Our target is VNG_0879C, a UPF0212 family protein from Halobacterium salinarum. The site spans several strands, their neighboring loops and one helix residue, and it mixes hydrophobic side chains with charged ones. The binder is a nanobody.

Target sequence: MSNYVVAMEAAWLVRDVENSDDAIGVAVSEAGKRLNDQDLDYVEVEAGVTGCPACGEGLDAAFLAANTALVGLVLELTVFNADSDEHAQRIAKSEVGGALRDVPLEVIDVIEDGDAPAEEA

Starting nanobody: QVQLVESGGGLVQAGGSLRLSCAASGFTISLYIVNWFRRAPGKEREFVAAIYVSEGVEFYTDSVQGRFTISRDHAKNTVSLQMNSLRPEDTAVYYCAASPGLRPELFGYWGQGTRVTVSA

Here is the predicted structure of the unmutated complex.
């Protein structure tokens, strides 16, 4: 068993916003509040930093239609004592997906954490 | 098996209309963002439209705003693109892509594409 750091991307809608910088700030705040309300305040929330290779934009390439924006957020948590990286991903997606319900969510990275009490050398 | 299949492409005269369809199997589109991209001959792929399926919120590139309408049908597990007032510059292969994130090119499911030709 090992601990795993699981990173996920959430596609967050922000309404009533005029520009991408404001949309990013609102998305981070709203996601943090919803996670905290579900006792998931240990999940880290930040704006994503990778963009579409064709357009060259990161989260600053959030799509605006009238006053609604679509923002990519990176959610990160540690899953303790998982049997495998596949198991850790399933736990993370179940916990965060359950809290976020209607928000598209994708695992984008899984890193085995060396601090886990694993029996392997 | 996860699959996206586009249909509805063809040849149409300028000013005409086409309706493209993107049928998903092996997964439910309700927790996905479904995109339409297009690639004109000799050009890079460009974003056309997207729908945040669960909320029905639509996004369009400027050049198609007001002419194209993206829509969803949960019962049929499909997304459609109604293309009206077509112009020769809309000629391209149209692709649908479904992603639970914003980067369908990295983590999304893609269809094979459907060709749209708009003659003058």
């Amino acid at each position: 068993m090992s601990n795993y750091v699981v990173a996920m991307e959430a596609a967050w809608l922000v309404r009533d916003v005029e520009n991408s910088d404001d949309a990013i700030g609102v998305a981070v705040s709203e996601a943090g509040k919803r996670l905290n309300d579900q006792d998931l305040d240990y999940v880290e929330v930040e704006a994503g930093v990778t963009g579409c290779p064709a357009c060259g934009e990161g989260l600053d390439a959030a799509f605006l239609a009238a006053n609604t924006a679509l923002v990519g957020l990176v959610l990160e948590l540690t899953v303790f004592n998982a049997d495998s990286d596949e198991h850790a991903q399933r736990i993370a997606k179940s916990e965060v997906g359950g809290a976020l319900r209607d928000v598209p969510l994708e695992v984008i990275d899984v890193i085995e954490d060396g601090d886990a009490p694993a029996e392997e050398a | 098996q996860v699959q996206l299949v586009e249909s509805g492409g063809g040849l149409v005269q300028a000013g005409g209309s086409l309706r493209l369809s993107c049928a998903a199997s092996g997964f439910t589109i309700s927790l996905y963002i479904v995109n339409w991209f297009r690639r004109a001959p000799g050009k890079e792929r460009e974003f056309v439209a997207a729908i945040y399926v669960s909320e029905g919120v639509e996004f369009y590139t400027d050049s198609v705003q007001g002419r194209f309408t993206i829509s969803r049908d949960h019962a049929k597990n499909t997304v459609s693109l109604q293309m009206n007032s077509l112009r020769p510059e809309d000629t391209a292969v149209y692709y649908c892509a479904a992603s639970p994130g914003l980067r369908p090119e990295l983590f999304g499911y893609w269809g094979q594409g459907t060709r749209v030709t708009v003659s003058a």

Every structure and outcome here is computed, and none comes from a binding measurement. Each step makes substitutions in the best design so far and is compared with that design. Residues are numbered sequentially along each chain, without an antibody scheme.

We begin in CDR3 with p.Phe107His, which is predicted to be harmless but no improvement. Phenylalanine rests against target Glu106 and Ile108, whereas histidine forms a hydrogen bond to Glu106. The polar contact may roughly repay the lost packing. We keep the starting design.

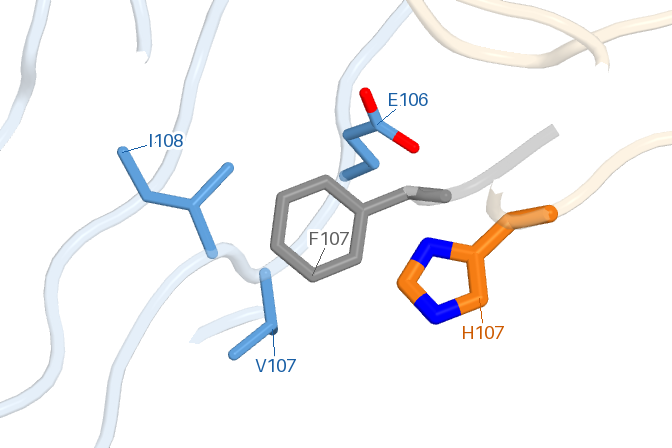
Here p.Phe107His appears beside target Glu106, Val107 and Ile108, with the old side chain gray, the new one orange and the target blue. Each close-up shows one of several predicted models, with close polar atoms joined by dashes; the text goes by what most predictions agree on, which may be fewer bonds.

Next, p.Tyr52Ile in CDR2 is paired with p.Gly101His in CDR3, and predicted affinity falls sharply. Binder Tyr52 hydrogen-bonds to the backbone of target Ala11 and lies against Ala11, Leu13, Leu70 and Pro104, while the glycine only grazes the target. The variant cannot be placed reliably. Either losing the tyrosine or crowding the glycine's position could be responsible.

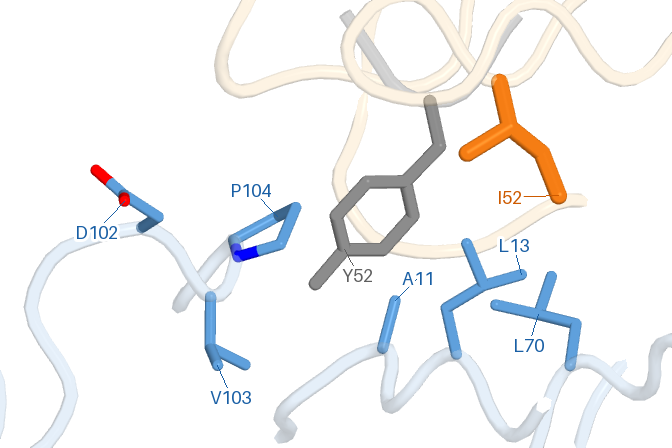
The p.Tyr52Ile substitution is shown with target Ala11, Leu13, Leu70 and Pro104.

With p.Glu58Pro in CDR2, the nanobody is more likely to bind, by the model. Glutamate only brushes target Ala65 and proline makes no consistent contact, so the contacts do not explain the gain. Proline might stiffen the backbone, or shedding a negative charge might suit this acidic target. We carry Pro58 forward.

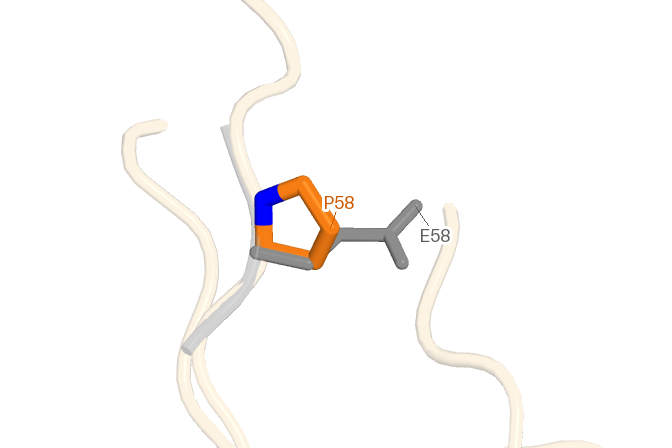
This view shows p.Glu58Pro, with no target residue near enough to draw.

Combining p.Ile33Val in CDR1 with p.Phe59Tyr in CDR2 is strongly disfavored by the calculation. Both original residues touch target Leu70, and the phenylalanine also meets target Leu13, Phe63, Ala65, Thr68 and Ala69. No dependable complex emerges for the variant. A hydroxyl may be unwelcome in that largely nonpolar patch, though the shorter valine could also loosen the fit.

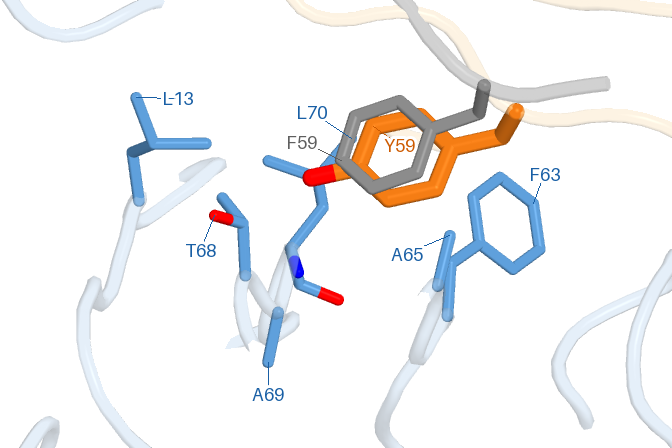
Target Leu13, Phe63, Ala65 and Leu70 accompany p.Phe59Tyr.

The CDR3 pair p.Leu102Gln and p.Glu105Asn greatly underperforms in silico. The leucine contacts target Thr50, Leu70 and Gly72, and its backbone hydrogen-bonds to target Glu9. Glutamine keeps the Leu70 contact and bonds to the Gly72 backbone, but loses the link to Glu9. Binder position 105 goes from no regular contact to skimming target Pro53 and Ala54. That makes the leucine's loss the likelier cause, although this step does not separate the two.

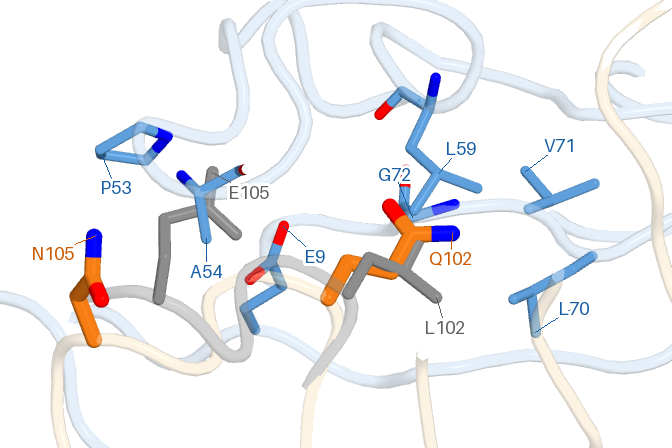
Both p.Leu102Gln and p.Glu105Asn are drawn with target Glu9, Pro53, Ala54, Leu70 and Gly72.

In CDR1, p.Leu31Asp is predicted to be very harmful. Leucine leans on target Asp102. Aspartate gives up that contact and merely grazes target Pro104, while binder Tyr52 stops packing against target Ala11. Repulsion between the two aspartates is a plausible reason.

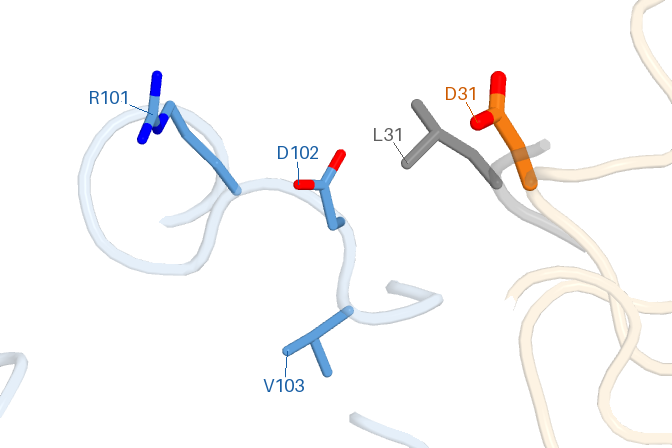
We see p.Leu31Asp alongside target Arg101, Asp102 and Val103.

Now take p.Tyr52Met with p.Leu102Asn: the design is much less likely to bind, by the model. Both original side chains pack against target Leu70, and without them the binding arrangement is uncertain. Methionine lacks tyrosine's ring and hydroxyl, and asparagine is polar where leucine is greasy, so either could contribute.

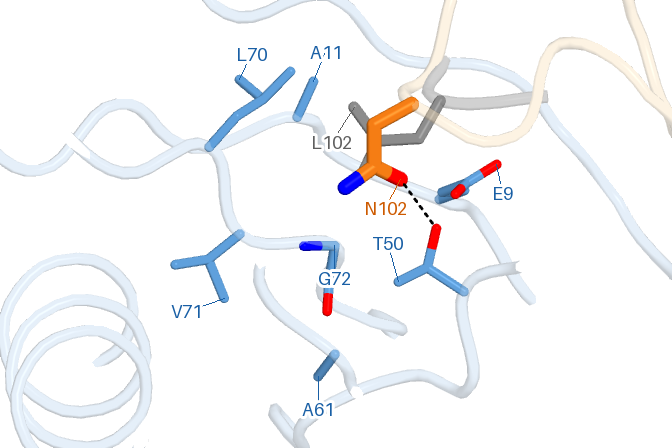
The p.Leu102Asn substitution appears with target Glu9, Thr50, Leu70 and Gly72.

When p.Tyr52Val accompanies p.Arg103Phe in CDR3, predicted affinity falls steeply. The arginine makes only glancing contact with target Glu9 and the loop from Val49 to Gly51, and the variant has no trustworthy placement. Valine probably cannot fill the tyrosine's space, but removing a positive charge near target Glu9 may also cost something.

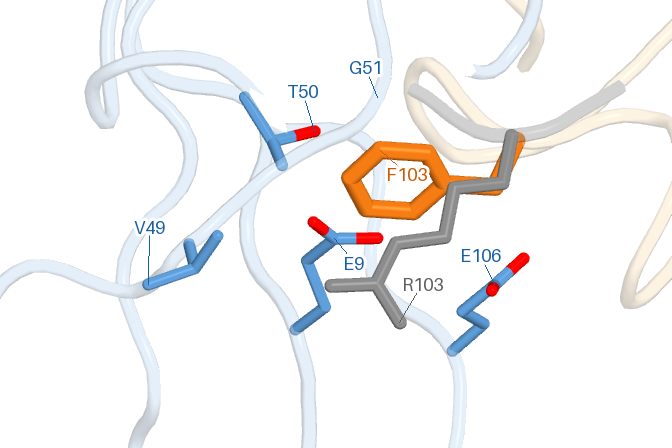
Overlaid on the earlier design's pose, p.Arg103Phe is shown with target Glu9, Val49, Thr50 and Gly51.

On its own, p.Phe59Thr is heavily disfavored by the calculation. The phenylalanine spans the target patch around Leu13, Phe63 and Leu70, and with threonine the model finds no convincing complex. A small polar residue presumably cannot cover that surface.

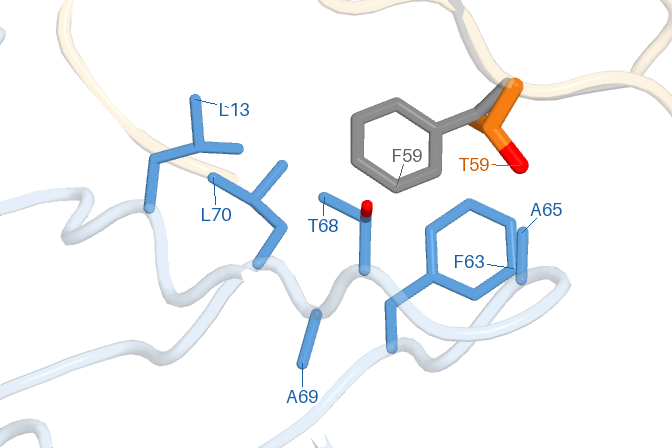
Here p.Phe59Thr is superimposed on the earlier design's pose, near target Leu13, Phe63 and Leu70.

The single substitution p.Tyr52Trp underperforms in silico by a wide margin. Its placement is too uncertain to read new contacts. Tryptophan is bulkier and has no hydroxyl to offer the backbone of target Ala11, which suggests that being aromatic is not enough here.

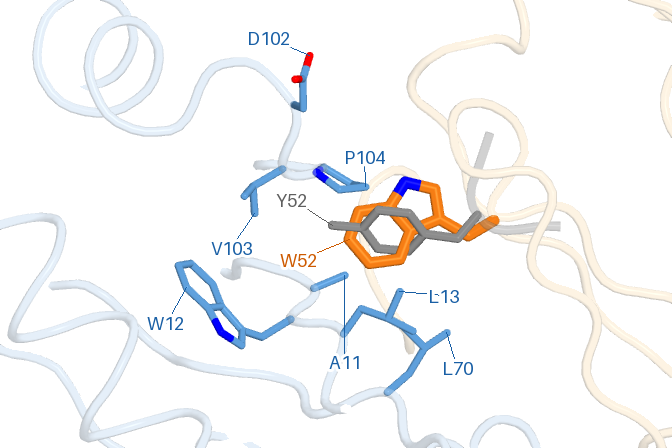
Target Ala11, Leu13, Leu70 and Pro104 are drawn around p.Tyr52Trp.

Together, p.Tyr32Ala in CDR1 and p.Phe59Val are predicted to be severely harmful. Binder Tyr32 only brushes target Pro104, whereas Phe59 packs broadly, and the variant yields no reliable arrangement. Losing the Phe59 ring would fit the threonine result, though the alanine may share the blame.

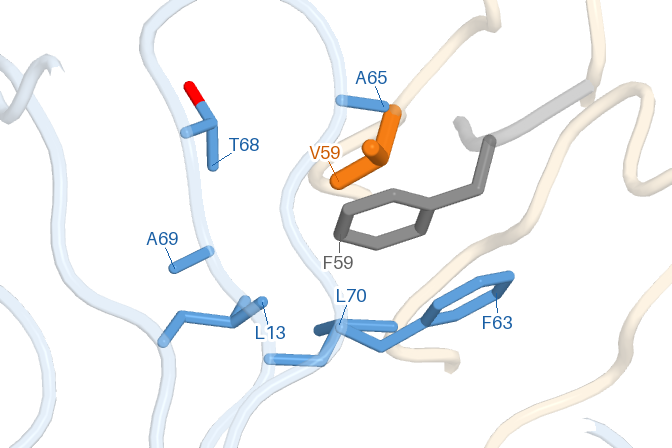
This view places p.Phe59Val with target Leu13, Phe63, Ala69 and Leu70.

With p.Tyr32Phe and p.Tyr52His, predicted affinity falls. Phe32 loses the faint touch on target Pro104. His52 keeps only target Leu13 among the tyrosine's partners, and the Ala11 hydrogen bond is gone. Elsewhere, binder Phe59 trades target Leu13 for Leu64, binder Leu102 gains target Val71, and binder Pro100 loses its backbone bond to target Leu105. The smaller ring at 52 may let the interface shift.

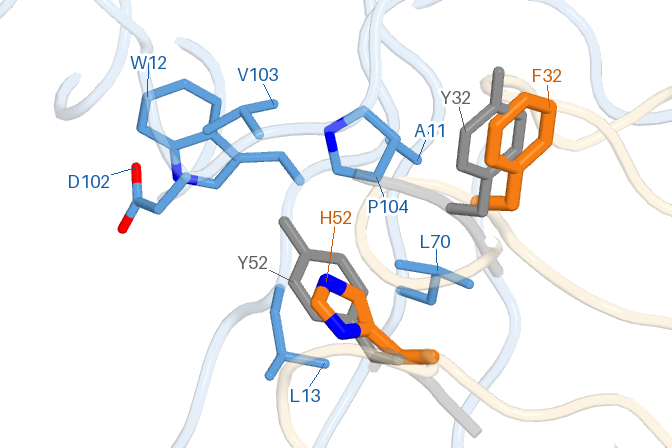
The pair p.Tyr52His and p.Tyr32Phe appears with target Ala11, Leu13, Leu70 and Pro104.

In CDR3, p.Pro100Gln plus p.Leu102Phe outperforms the best design so far in silico. Glutamine preserves proline's backbone bond to target Leu105 and its contact with Glu106. It adds a hydrogen bond to Lys93 in the target's helix and packing against target Pro104 and Leu105. Phenylalanine retains the backbone bond to target Glu9 and, while leaving Thr50, spreads onto target Ala11, Asp60, Ala61 and Val71. Either could supply the gain, and both are carried forward.

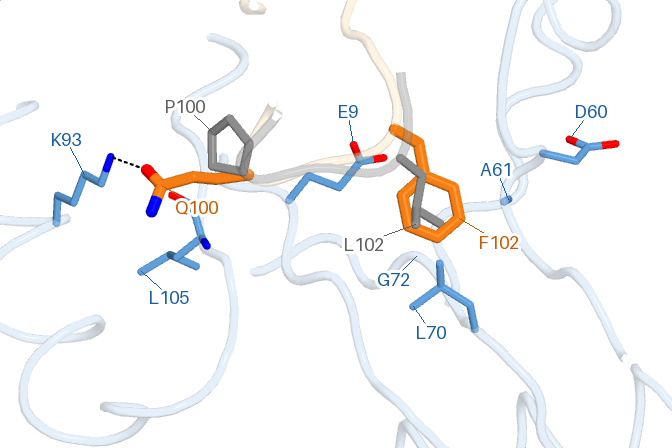
Here are p.Leu102Phe and p.Pro100Gln with target Glu9, Asp60, Leu70, Lys93 and Leu105.

The next step, p.Phe102Leu with p.Phe107His, is favored by the calculation. The restored leucine keeps most of phenylalanine's partners, exchanging target Asp60 and Ala61 for Leu59. Histidine packs against target Glu106 and Ile108, as its predecessor does, and binder Arg103 loses a salt bridge to target Glu9. These contacts offer no clear reason for the gain, but a ring at 102 is evidently dispensable. We adopt both substitutions.

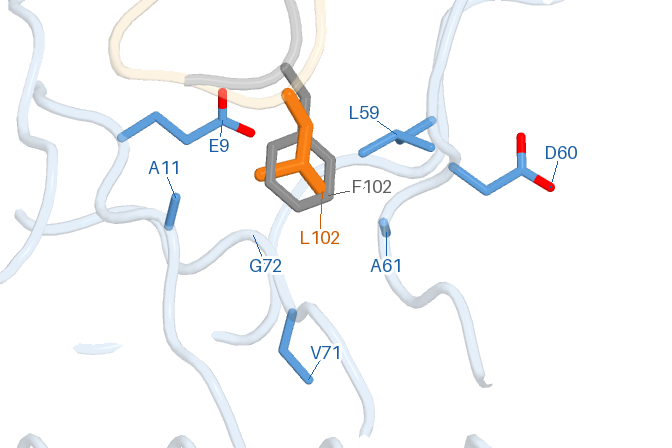
The p.Phe102Leu substitution is shown with target Glu9, Leu59, Asp60 and Ala61.

Pairing p.Tyr52Arg with p.Glu105Ser makes binding far less likely, by the model. Arginine hydrogen-bonds to the backbones of target Ala11 and Asp102, but no longer packs against Ala11. Binder position 105 stays peripheral, moving from target Cys55 toward Pro53 and Glu106. Binder Phe37 and Ala50 gain contacts, yet binder Glu55 loses its salt bridge to target Arg15, and His107 leaves target Ile108. Extra hydrogen bonding may not make up for the fit of the tyrosine ring.

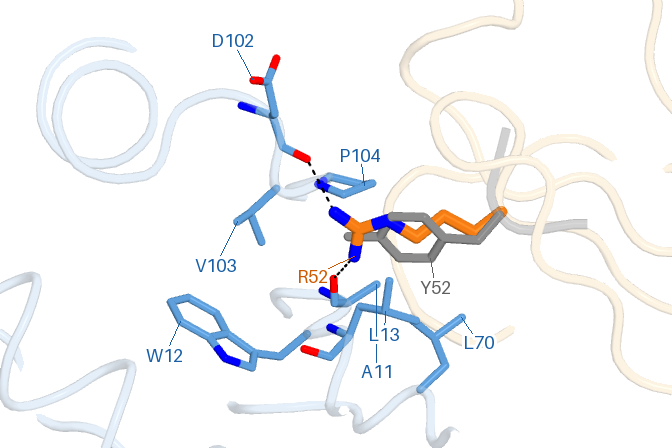
We see p.Tyr52Arg with target Ala11, Leu13, Asp102 and Pro104.

Under p.Pro58Tyr, predicted affinity falls. Both residues only skim target Ala65 in this comparison, but the binder's neighboring Phe59 loses contact with target Ala69. Since proline also does better than glutamate, its role may be to shape the backbone beside that ring. Pro58 stays.

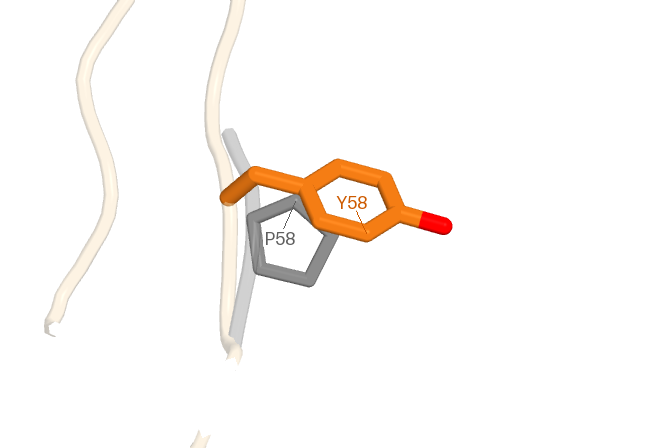
This close-up shows p.Pro58Tyr, with no target residue within drawing range.

The best design overall carries p.Glu58Pro, p.Pro100Gln and p.Phe107His. It far outperforms the start in silico, and its modelled interface is moderately confident.

Final nanobody: QVQLVESGGGLVQAGGSLRLSCAASGFTISLYIVNWFRRAPGKEREFVAAIYVSEGVPFYTDSVQGRFTISRDHAKNTVSLQMNSLRPEDTAVYYCAASQGLRPELHGYWGQGTRVTVSA

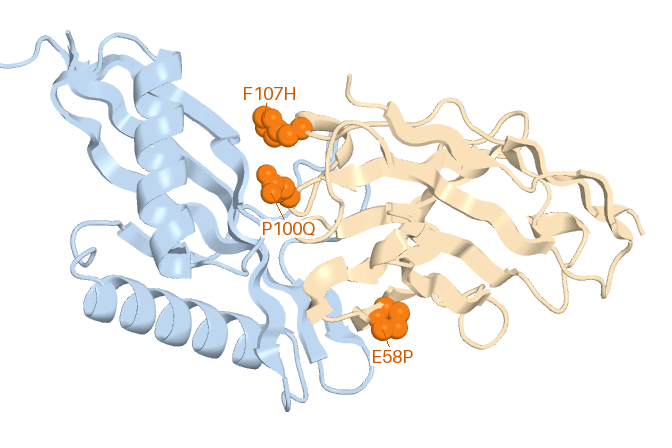
The whole final complex shows the target in pale blue and the binder in pale orange, with side chains that differ from the start as orange spheres.

So what does this target want? The predictions favor a hydrophobic core around target Ala11, Leu13, Phe63 and Leu70. On the binder, that means tyrosine at 52 for packing and a hydrogen bond to the target backbone, phenylalanine at 59 for broad coverage, and a nonpolar residue at 102, where leucine and phenylalanine both appear in improved designs. Leucine is preferred to aspartate at 31. Binder Ile33, Phe47 and Val57 add packing and Glu55 pairs with target Arg15, though none of these is tested alone.

Around that core, the calculation favors proline at 58. It also favors designs with glutamine at 100, which reaches target Lys93, although that substitution is never isolated. Position 107 accepts histidine or phenylalanine. The predictions argue against an acid facing target Asp102, and against every tested design that replaces Tyr52 or Phe59 or puts a polar side chain at binder position 102.